# Nanobody mutations at the interface with a ribonuclease P protein

The target is the ribonuclease P protein component from Desulfobotulus.

Target sequence: MQGFFTKGDRLRKRGAFVKLSKTGTKVHSRYFLALFSGNAFSRPRVGITASRKVGNAVKRNRIKRLVREYFRTCGKMQVTGCLDIHVIAKREVVDQTSDRIFSSLQDLFEKIERRSGDLSA

Starting nanobody, numbered sequentially along the chain: QVQLVESGGGLVQPGGSLRLSCAASGFLIRYAHMTWVRQAPGKGPEWIAVIGADGSITRTDSTKGRFTISRDNAKNTLYLQMTSLKPEDTALYYCAKIFISTNEISYRGPGTQVTVSS

Folding the sequences together gives this model.
Amino acid sequence: MQGFFTKGDRLRKRGAFVKLSKTGTKVHSRYFLALFSGNAFSRPRVGITASRKVGNAVKRNRIKRLVREYFRTCGKMQVTGCLDIHVIAKREVVDQTSDRIFSSLQDLFEKIERRSGDLSA
Amino acid sequence: QVQLVESGGGLVQPGGSLRLSCAASGFLIRYAHMTWVRQAPGKGPEWIAVIGADGSITRTDSTKGRFTISRDNAKNTLYLQMTSLKPEDTALYYCAKIFISTNEISYRGPGTQVTVSS
Repeated sequence: MQGFFTKGDRLRKRGAFVKLSKTGTKVHSRYFLALFSGNAFSRPRVGITASRKVGNAVKRNRIKRLVREYFRTCGKMQVTGCLDIHVIAKREVVDQTSDRIFSSLQDLFEKIERRSGDLSA
Repeated sequence: QVQLVESGGGLVQPGGSLRLSCAASGFLIRYAHMTWVRQAPGKGPEWIAVIGADGSITRTDSTKGRFTISRDNAKNTLYLQMTSLKPEDTALYYCAKIFISTNEISYRGPGTQVTVSS
């Protein structure tokens, strides 16, 4: 069954983003950077930044929707820890197909899981 | 949990054919670059072929077109069809997932042994 992206799945508070920028673990894939660290909640949470480097508002909103869709359908299940995750789109994501974006997100979430497993060991 | 499990290896006579399978779980091969690699005793690993997430295929020249990589995205399974097998093809064959941006192996399976009889 396909999962849902709920309000609890979203990383929204500015303080959580600031904490991640200062102390979070960083990983890269072709089109994305992610910062993450453990949280005190019972689920992973995702926030997404797509700056004007990746296009106009329509393009930026498309990128955000695709990241949320990926998290809902696949990414939630790739991550076993309760993590706060900030996904930041790179300029290279401009005009890429959804399949290529999902390929990059699969790599990104794999790296998050591997790095979070290392930290918990 | 990522897992790759190869099957289809075994003992085969020179000139024979084998089809290797690699069942993947924990990720979708449709979004991954996947490869077959072989390692003969006393030699370093040798990549054979890559199938990209977009379905594009790159092959090593050393097998001279005798080996064909393919996949079934619905079954989440990678294949290697081998024909005209030679004793020098004897090796441990394993599949691997590659990171798209770096071409580094992120996961590999334990492999399946192919032995082409003397």

All structures and outcomes described here are computed predictions, and none is an experimental measurement.

## CDR3 and CDR2 around target S103 and D107

Design 1 introduces I100T into CDR3 and ranks better than the starting nanobody. Binder I100 rests against target S103 and makes a backbone hydrogen bond to target D107. Threonine keeps that bond and exchanges the S103 contact for packing and a further hydrogen bond with D107, which suggests that a small hydroxyl side chain suits this polar spot. Binder Y107 stops packing against target R114. This design becomes the reference, the best so far and the parent of subsequent mutations.

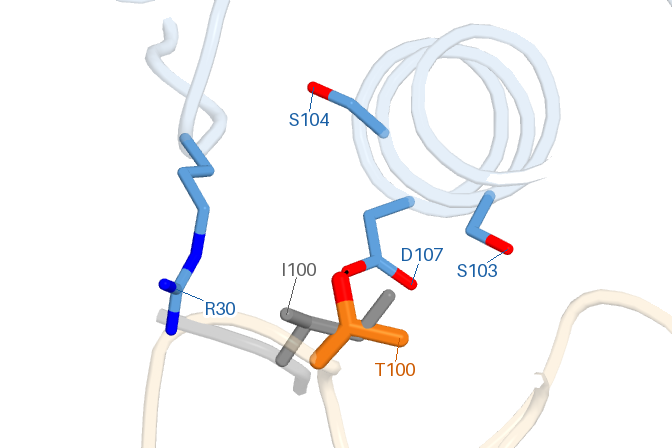
I100T beside target R30, S103, S104 and D107, with the old side chain in gray, the new one in orange and target residues in blue. These views use one predicted model apiece and draw its polar contacts as dashes; the description keeps to bonds found in a majority of the models.

Design 2 makes A53V in CDR2, and predicted affinity falls. Alanine and valine both only graze target S103, so in this setting the added methyl groups find no new partner. The contacts do not explain the decline.

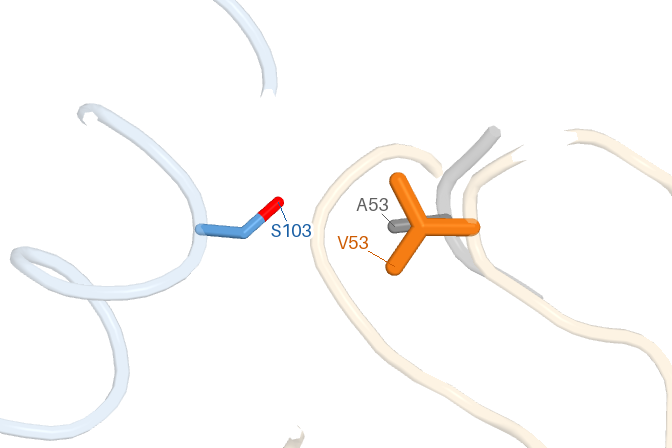
A53V shown with target S103.

Design 3 pairs A53V with S56T and ranks worse than the reference. Binder V53 again only brushes target S103, and binder position 56 has no stable contact as either serine or threonine. Farther away, binder Y107 loses its packing on target E110. Neither mutation is kept.

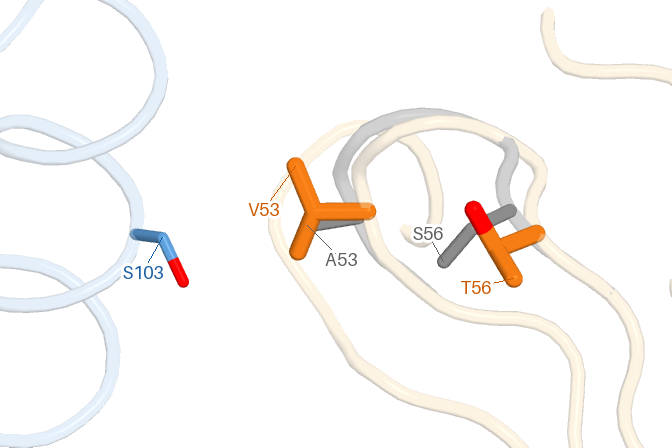
A53V and S56T, drawn with target S103.

Design 4, with S101Y and S106G in CDR3, is strongly disfavored by the calculation. In the reference, binder S101 lies against target R30, while binder S106 hydrogen-bonds to target E110 and, through the backbone, to target R114. The mutant cannot be placed reliably on the target. Tyrosine may be too bulky, and glycine removes a hydroxyl and may loosen the loop, but the two effects cannot be separated.

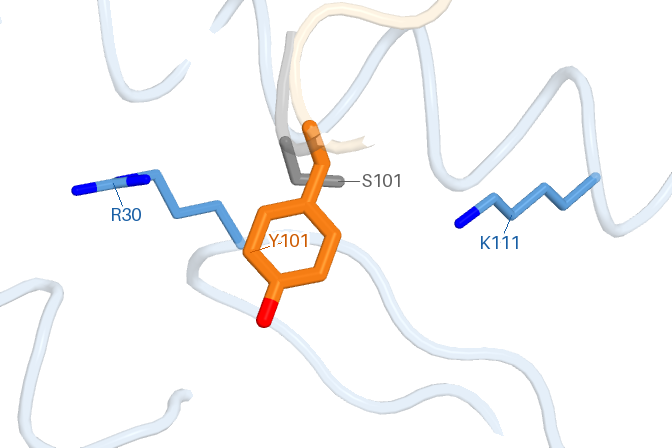
S101Y near target R30 and K111.

Design 5 combines F99D, T100E and E104K, and the modelled interface deteriorates. Binder F99 packs against target D107, E110 and K111, whereas aspartate forms a salt bridge with K111. Binder E100 pairs with target R30 but gives up the threonine's hydrogen bonds to target D107. Both new carboxylates lie near that acidic residue, so repulsion may outweigh the salt bridges. Binder S101 and Y107 gain hydrogen bonds, binder S106 loses its own, and position 104 has no steady contact before or after. Design 1 remains the reference.

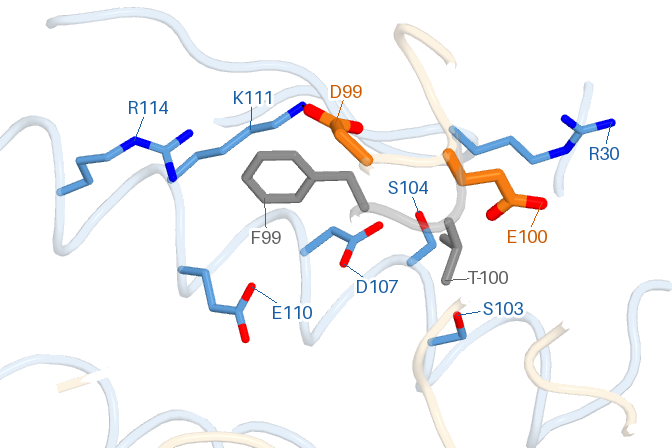
T100E and F99D among target residues including R30, D107, E110 and K111.

## CDR2 and CDR3 from target D99 to R114

With A53V, D54E and F99D in design 6, predicted affinity rises. Binder V53 now packs against target D99 and S103. Binder D54 has no lasting contact, but the longer glutamate reaches target R100 for packing and a salt bridge and hydrogen-bonds to target T97, despite the nearby negative charge of target D99.

In CDR3, binder D99 again pairs with target K111 while sitting close to target D107. Hydrogen bonds form from binder S101 to target K111 and from binder Y107 to target R114, as binder S106 and Y107 release target E110. Because A53V and F99D have each appeared in disfavored designs, D54E is a plausible contributor, although this design does not isolate it. All three mutations enter the reference.

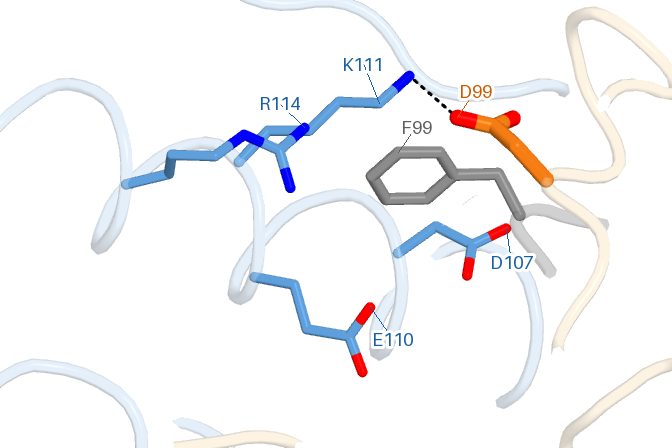
F99D facing target D107, E110, K111 and R114.

Design 7 carries V53W and Y107N and ranks far worse. The mutations replace the valine that sits on target D99 and S103 and the tyrosine that hydrogen-bonds to target R114, and no dependable binding geometry emerges. An indole may not fit where valine does, and asparagine may be too short to reach the arginine. Either could be responsible.

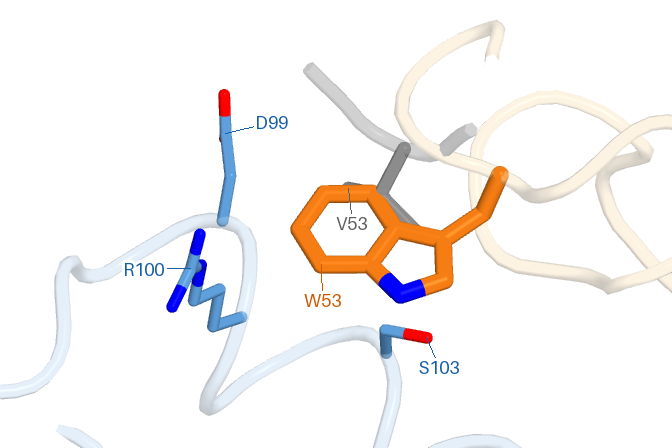
V53W alongside target D99, R100 and S103.

Design 8 makes the single reversion E54D, and predicted affinity is lower. Binder E54 hydrogen-bonds to target T97 and forms a salt bridge with target R100, whereas aspartate scarcely reaches R100. The charge is the same, so the extra methylene of glutamate appears to matter for positioning the carboxylate. The reference keeps E54.

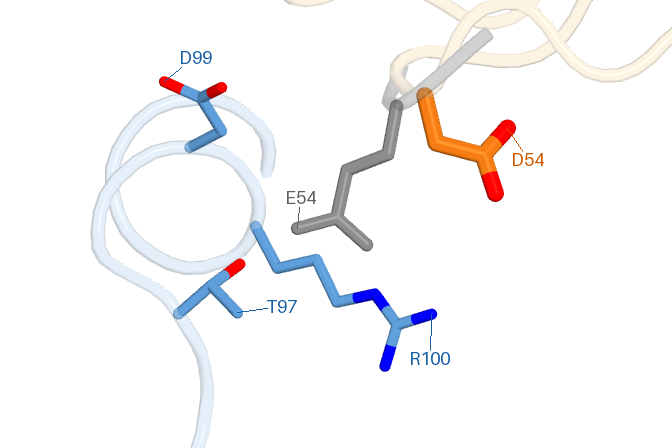
E54D with target T97, D99 and R100.

## CDR1 along target F102, S103 and Q106

Design 9 places F27L and Y31S in CDR1 and is disfavored by the calculation. Binder F27 leans on target Q106, while leucine only skims target Q106 and E110. Binder S31 keeps the backbone hydrogen bond to target S103 and adds one to Q106, but lacks the tyrosine's packing on target F102 and S103. Reduced packing at either position could account for the result.

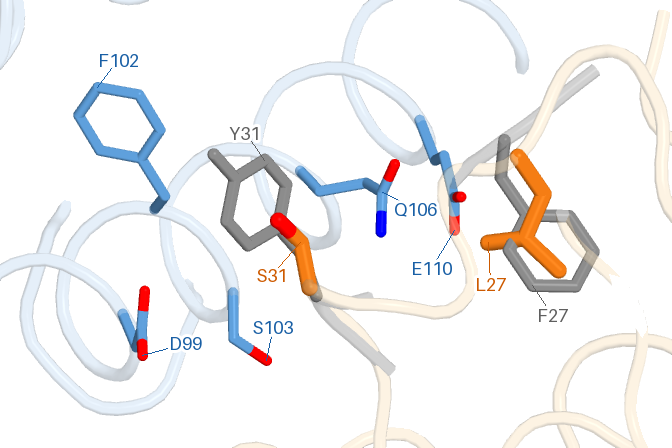
Y31S and F27L opposite target D99, F102, S103, Q106 and E110.

In design 10, which carries Y31L and S56T, the modelled interface improves. Binder L31 makes the same backbone hydrogen bonds to target S103 and Q106 as serine does, yet it still packs against target F102. Leucine may therefore allow a close backbone approach while preserving hydrophobic contact. Binder T56 has no steady partner, which makes Y31L the likelier cause without proving it. Binder T100 loses a hydrogen bond to target D107. Both mutations are carried forward.

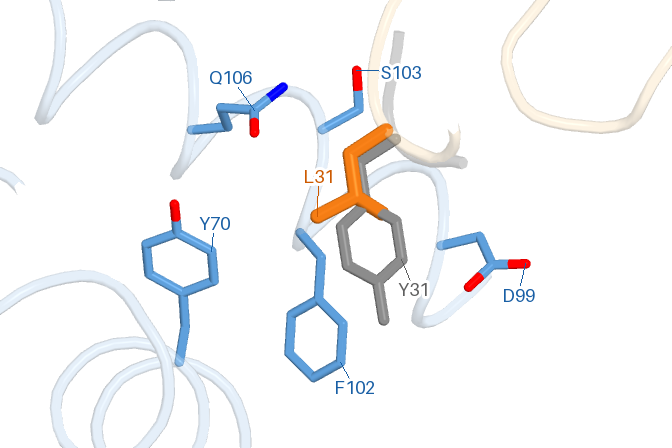
Y31L beside target Y70, D99, F102, S103 and Q106.

Design 11 brings together L28D, V53D and Y107F, and predicted affinity falls sharply. In the reference, binder L28 makes a backbone hydrogen bond to target Q106, binder V53 touches target S103, and binder Y107 hydrogen-bonds to target R114. The mutant has no trustworthy pose. Aspartate at position 53 could be repelled by target D99, and phenylalanine lacks the tyrosine hydroxyl, but no single mutation can be blamed.

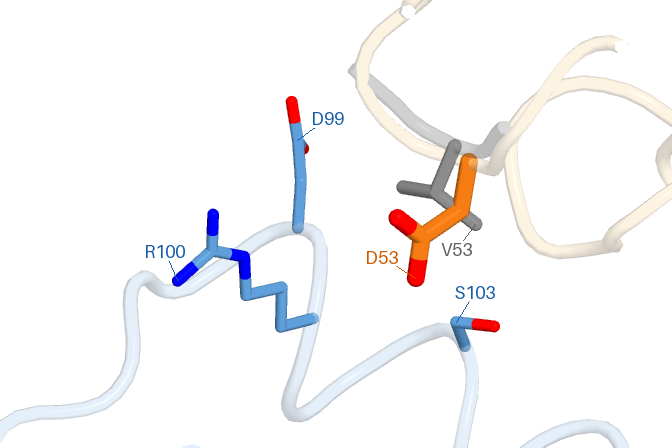
V53D, with the variant superimposed on the earlier design's pose, near target D99, R100 and S103.

## The binder loops around target R100

Design 12 introduces G52R into CDR2 and ranks far worse. Binder G52 has no steady contact with the target, and the arginine variant yields no confidently placed complex, so contacts offer no explanation. A long cationic side chain may be hard to accommodate among the neighboring residues of this reference.

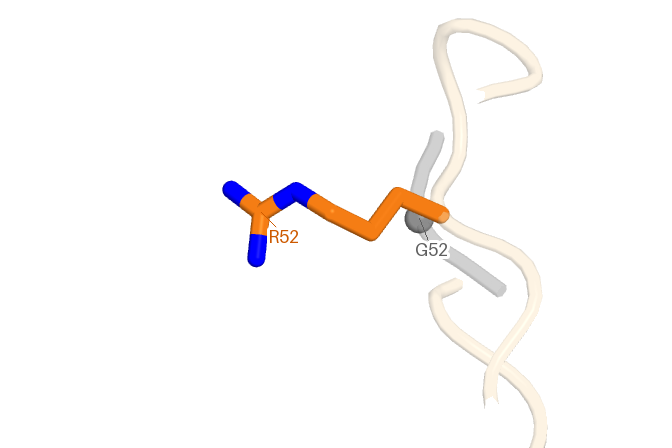
G52R, with no target residue close enough to be drawn.

Design 13 combines H33D with G52R, and predicted affinity is higher than for the reference. Binder H33 only grazes target S103, whereas D33 forms a salt bridge with target R100. Binder R52 makes only marginal contact with that arginine. Binder E54 keeps its salt bridge but loses its packing on target R100 and its bond to target T97, and binder V53 leaves target S103.

H33D is the only difference from design 12, so it accounts for the recovery when R52 is present, perhaps by offsetting the added positive charge as well as engaging the target. Whether R52 itself helps is unknown, since H33D is not tested alone. The pair joins the reference.

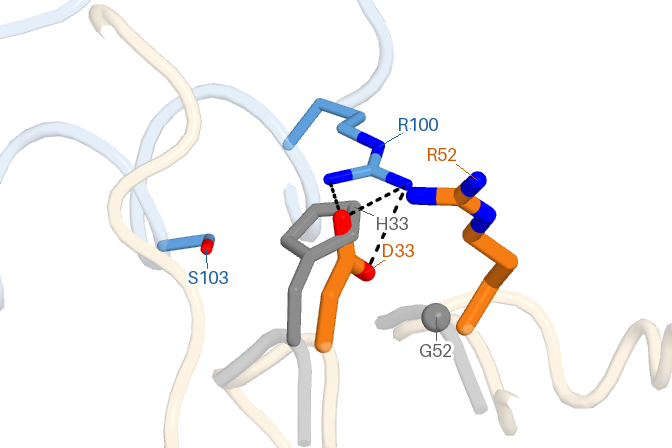
H33D and G52R with target R100 and S103.

Design 14 contains R52D, E54D and T100H, and the modelled interface deteriorates markedly. Both new aspartates form salt bridges with target R100. Binder H100 packs against target R30 and makes a backbone hydrogen bond to it, where threonine has only glancing contacts. However, binder V53 loses its packing on target R100, as does binder S101 on target R30. Crowding acids near binder D33 may be costly, though the cause is unresolved. Extra salt bridges evidently do not guarantee higher predicted affinity.

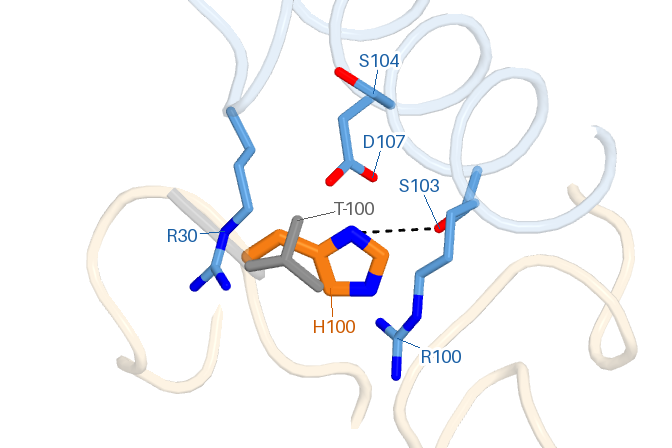
T100H among target R30, R100, S103, S104 and D107.

For design 15, with L28M, D33H and V53Y, predicted affinity is much lower. Binder M28 preserves the backbone hydrogen bond to target Q106, and binder Y53 spreads over target D99, R100 and S103. Binder H33, however, has no stable contact, and the salt bridges from binder positions 33 and 54 to target R100 both disappear. The added packing apparently cannot replace these charge pairs.

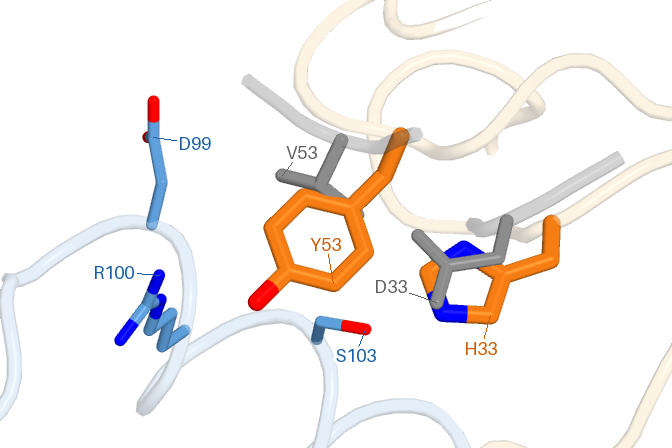
V53Y and D33H near target D99, R100 and S103.

Design 16 makes the single reversion V53A and is strongly disfavored by the calculation. Valine packs against target D99 and R100, while alanine merely brushes target S103. Binder D33 also loses its salt bridge to target R100, and binder F27 its packing on target Q106. Valine is thus valuable here although it is disfavored in design 2. Its benefit probably depends on neighbors that hold CDR2 close to the target.

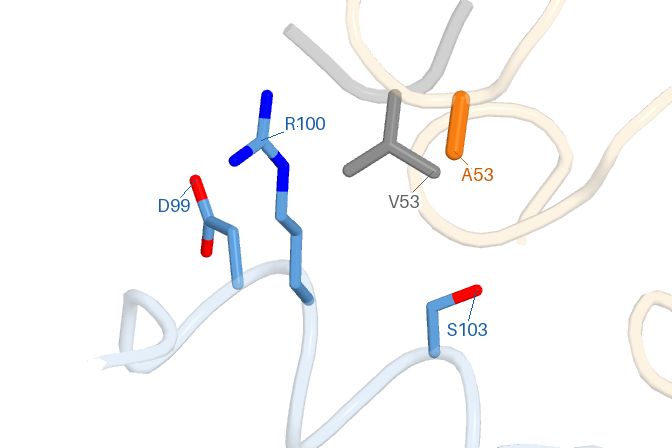
V53A beside target D99, R100 and S103.

Design 17, carrying F27Q and D33Q, ranks far worse than the reference. Binder Q27 still lies against target Q106 and adds a hydrogen bond to target E110. Neutral Q33 loses the salt bridge to target R100 and finds no other steady partner, and binder V53 shifts from target R100 to S103. The missing charge pair is the more plausible cause, in line with designs 15 and 16, but an effect of F27Q cannot be excluded.

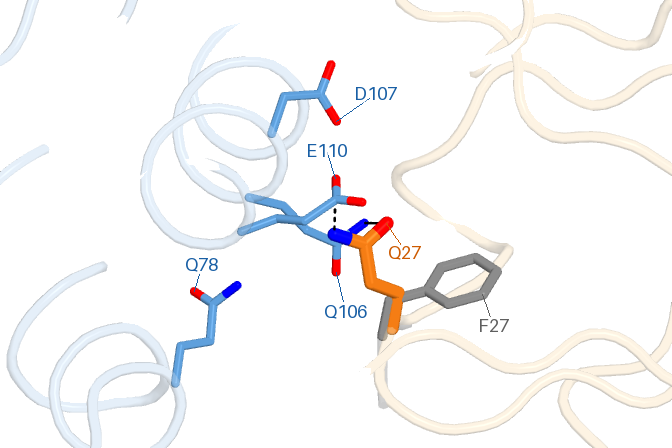
F27Q with target Q78, Q106, D107 and E110.

## The interface as a whole

Design 13 is the best overall. It carries Y31L, H33D, G52R, A53V, D54E, S56T, F99D and I100T, ranks far better than the starting nanobody, and has a confidently predicted interface.

Final sequence: QVQLVESGGGLVQPGGSLRLSCAASGFLIRLADMTWVRQAPGKGPEWIAVIRVEGTITRTDSTKGRFTISRDNAKNTLYLQMTSLKPEDTALYYCAKIDTSTNEISYRGPGTQVTVSS

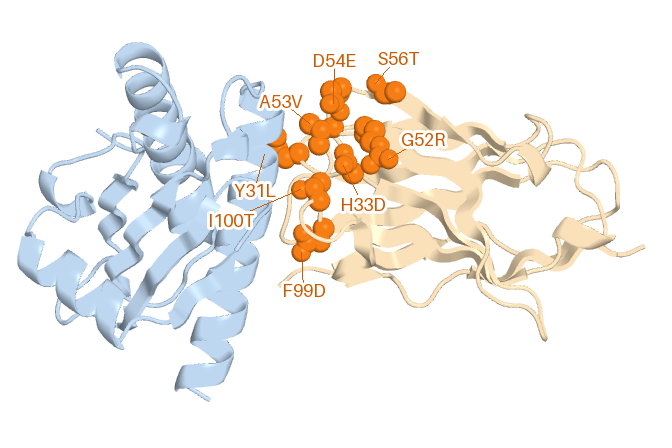
The whole final complex, with the target in pale blue, the binder in pale orange and side chains that differ from the start as orange spheres.

The predictions favor a binder that matches the charges along the target's helical face from D99 to R114. Target R100 is best served by aspartate at binder position 33, tested alongside R52, and by glutamate at position 54. Binder R30 pairs with target D99, and binder K97 with target D107 and E110, although neither binder residue is varied. Binder D99 pairs with target K111 and is tolerated near target D107.

Between the charges, the calculation favors moderately sized hydrophobic side chains: leucine at binder position 31 against target F102 and S103, and valine at 53 against target D99 and R100 once its acidic neighbors are in place. Binder F27 and the L28 backbone hold target Q106. In CDR3, the favored designs keep a small polar threonine at 100, serine at 101 beside target S29 and R30, and tyrosine at 107, which hydrogen-bonds to target R114 in the best design.

The predictions argue against removing the charge at binder position 33, shortening E54, shrinking V53 in the final setting, or adding R52 without D33. Aromatic or acidic residues at 53, a second acid at 100 and a bulky residue at 101 also appear only in disfavored designs, though always with other mutations. Neighboring positions are best judged together, because a mutation disfavored alone can belong to a favored combination.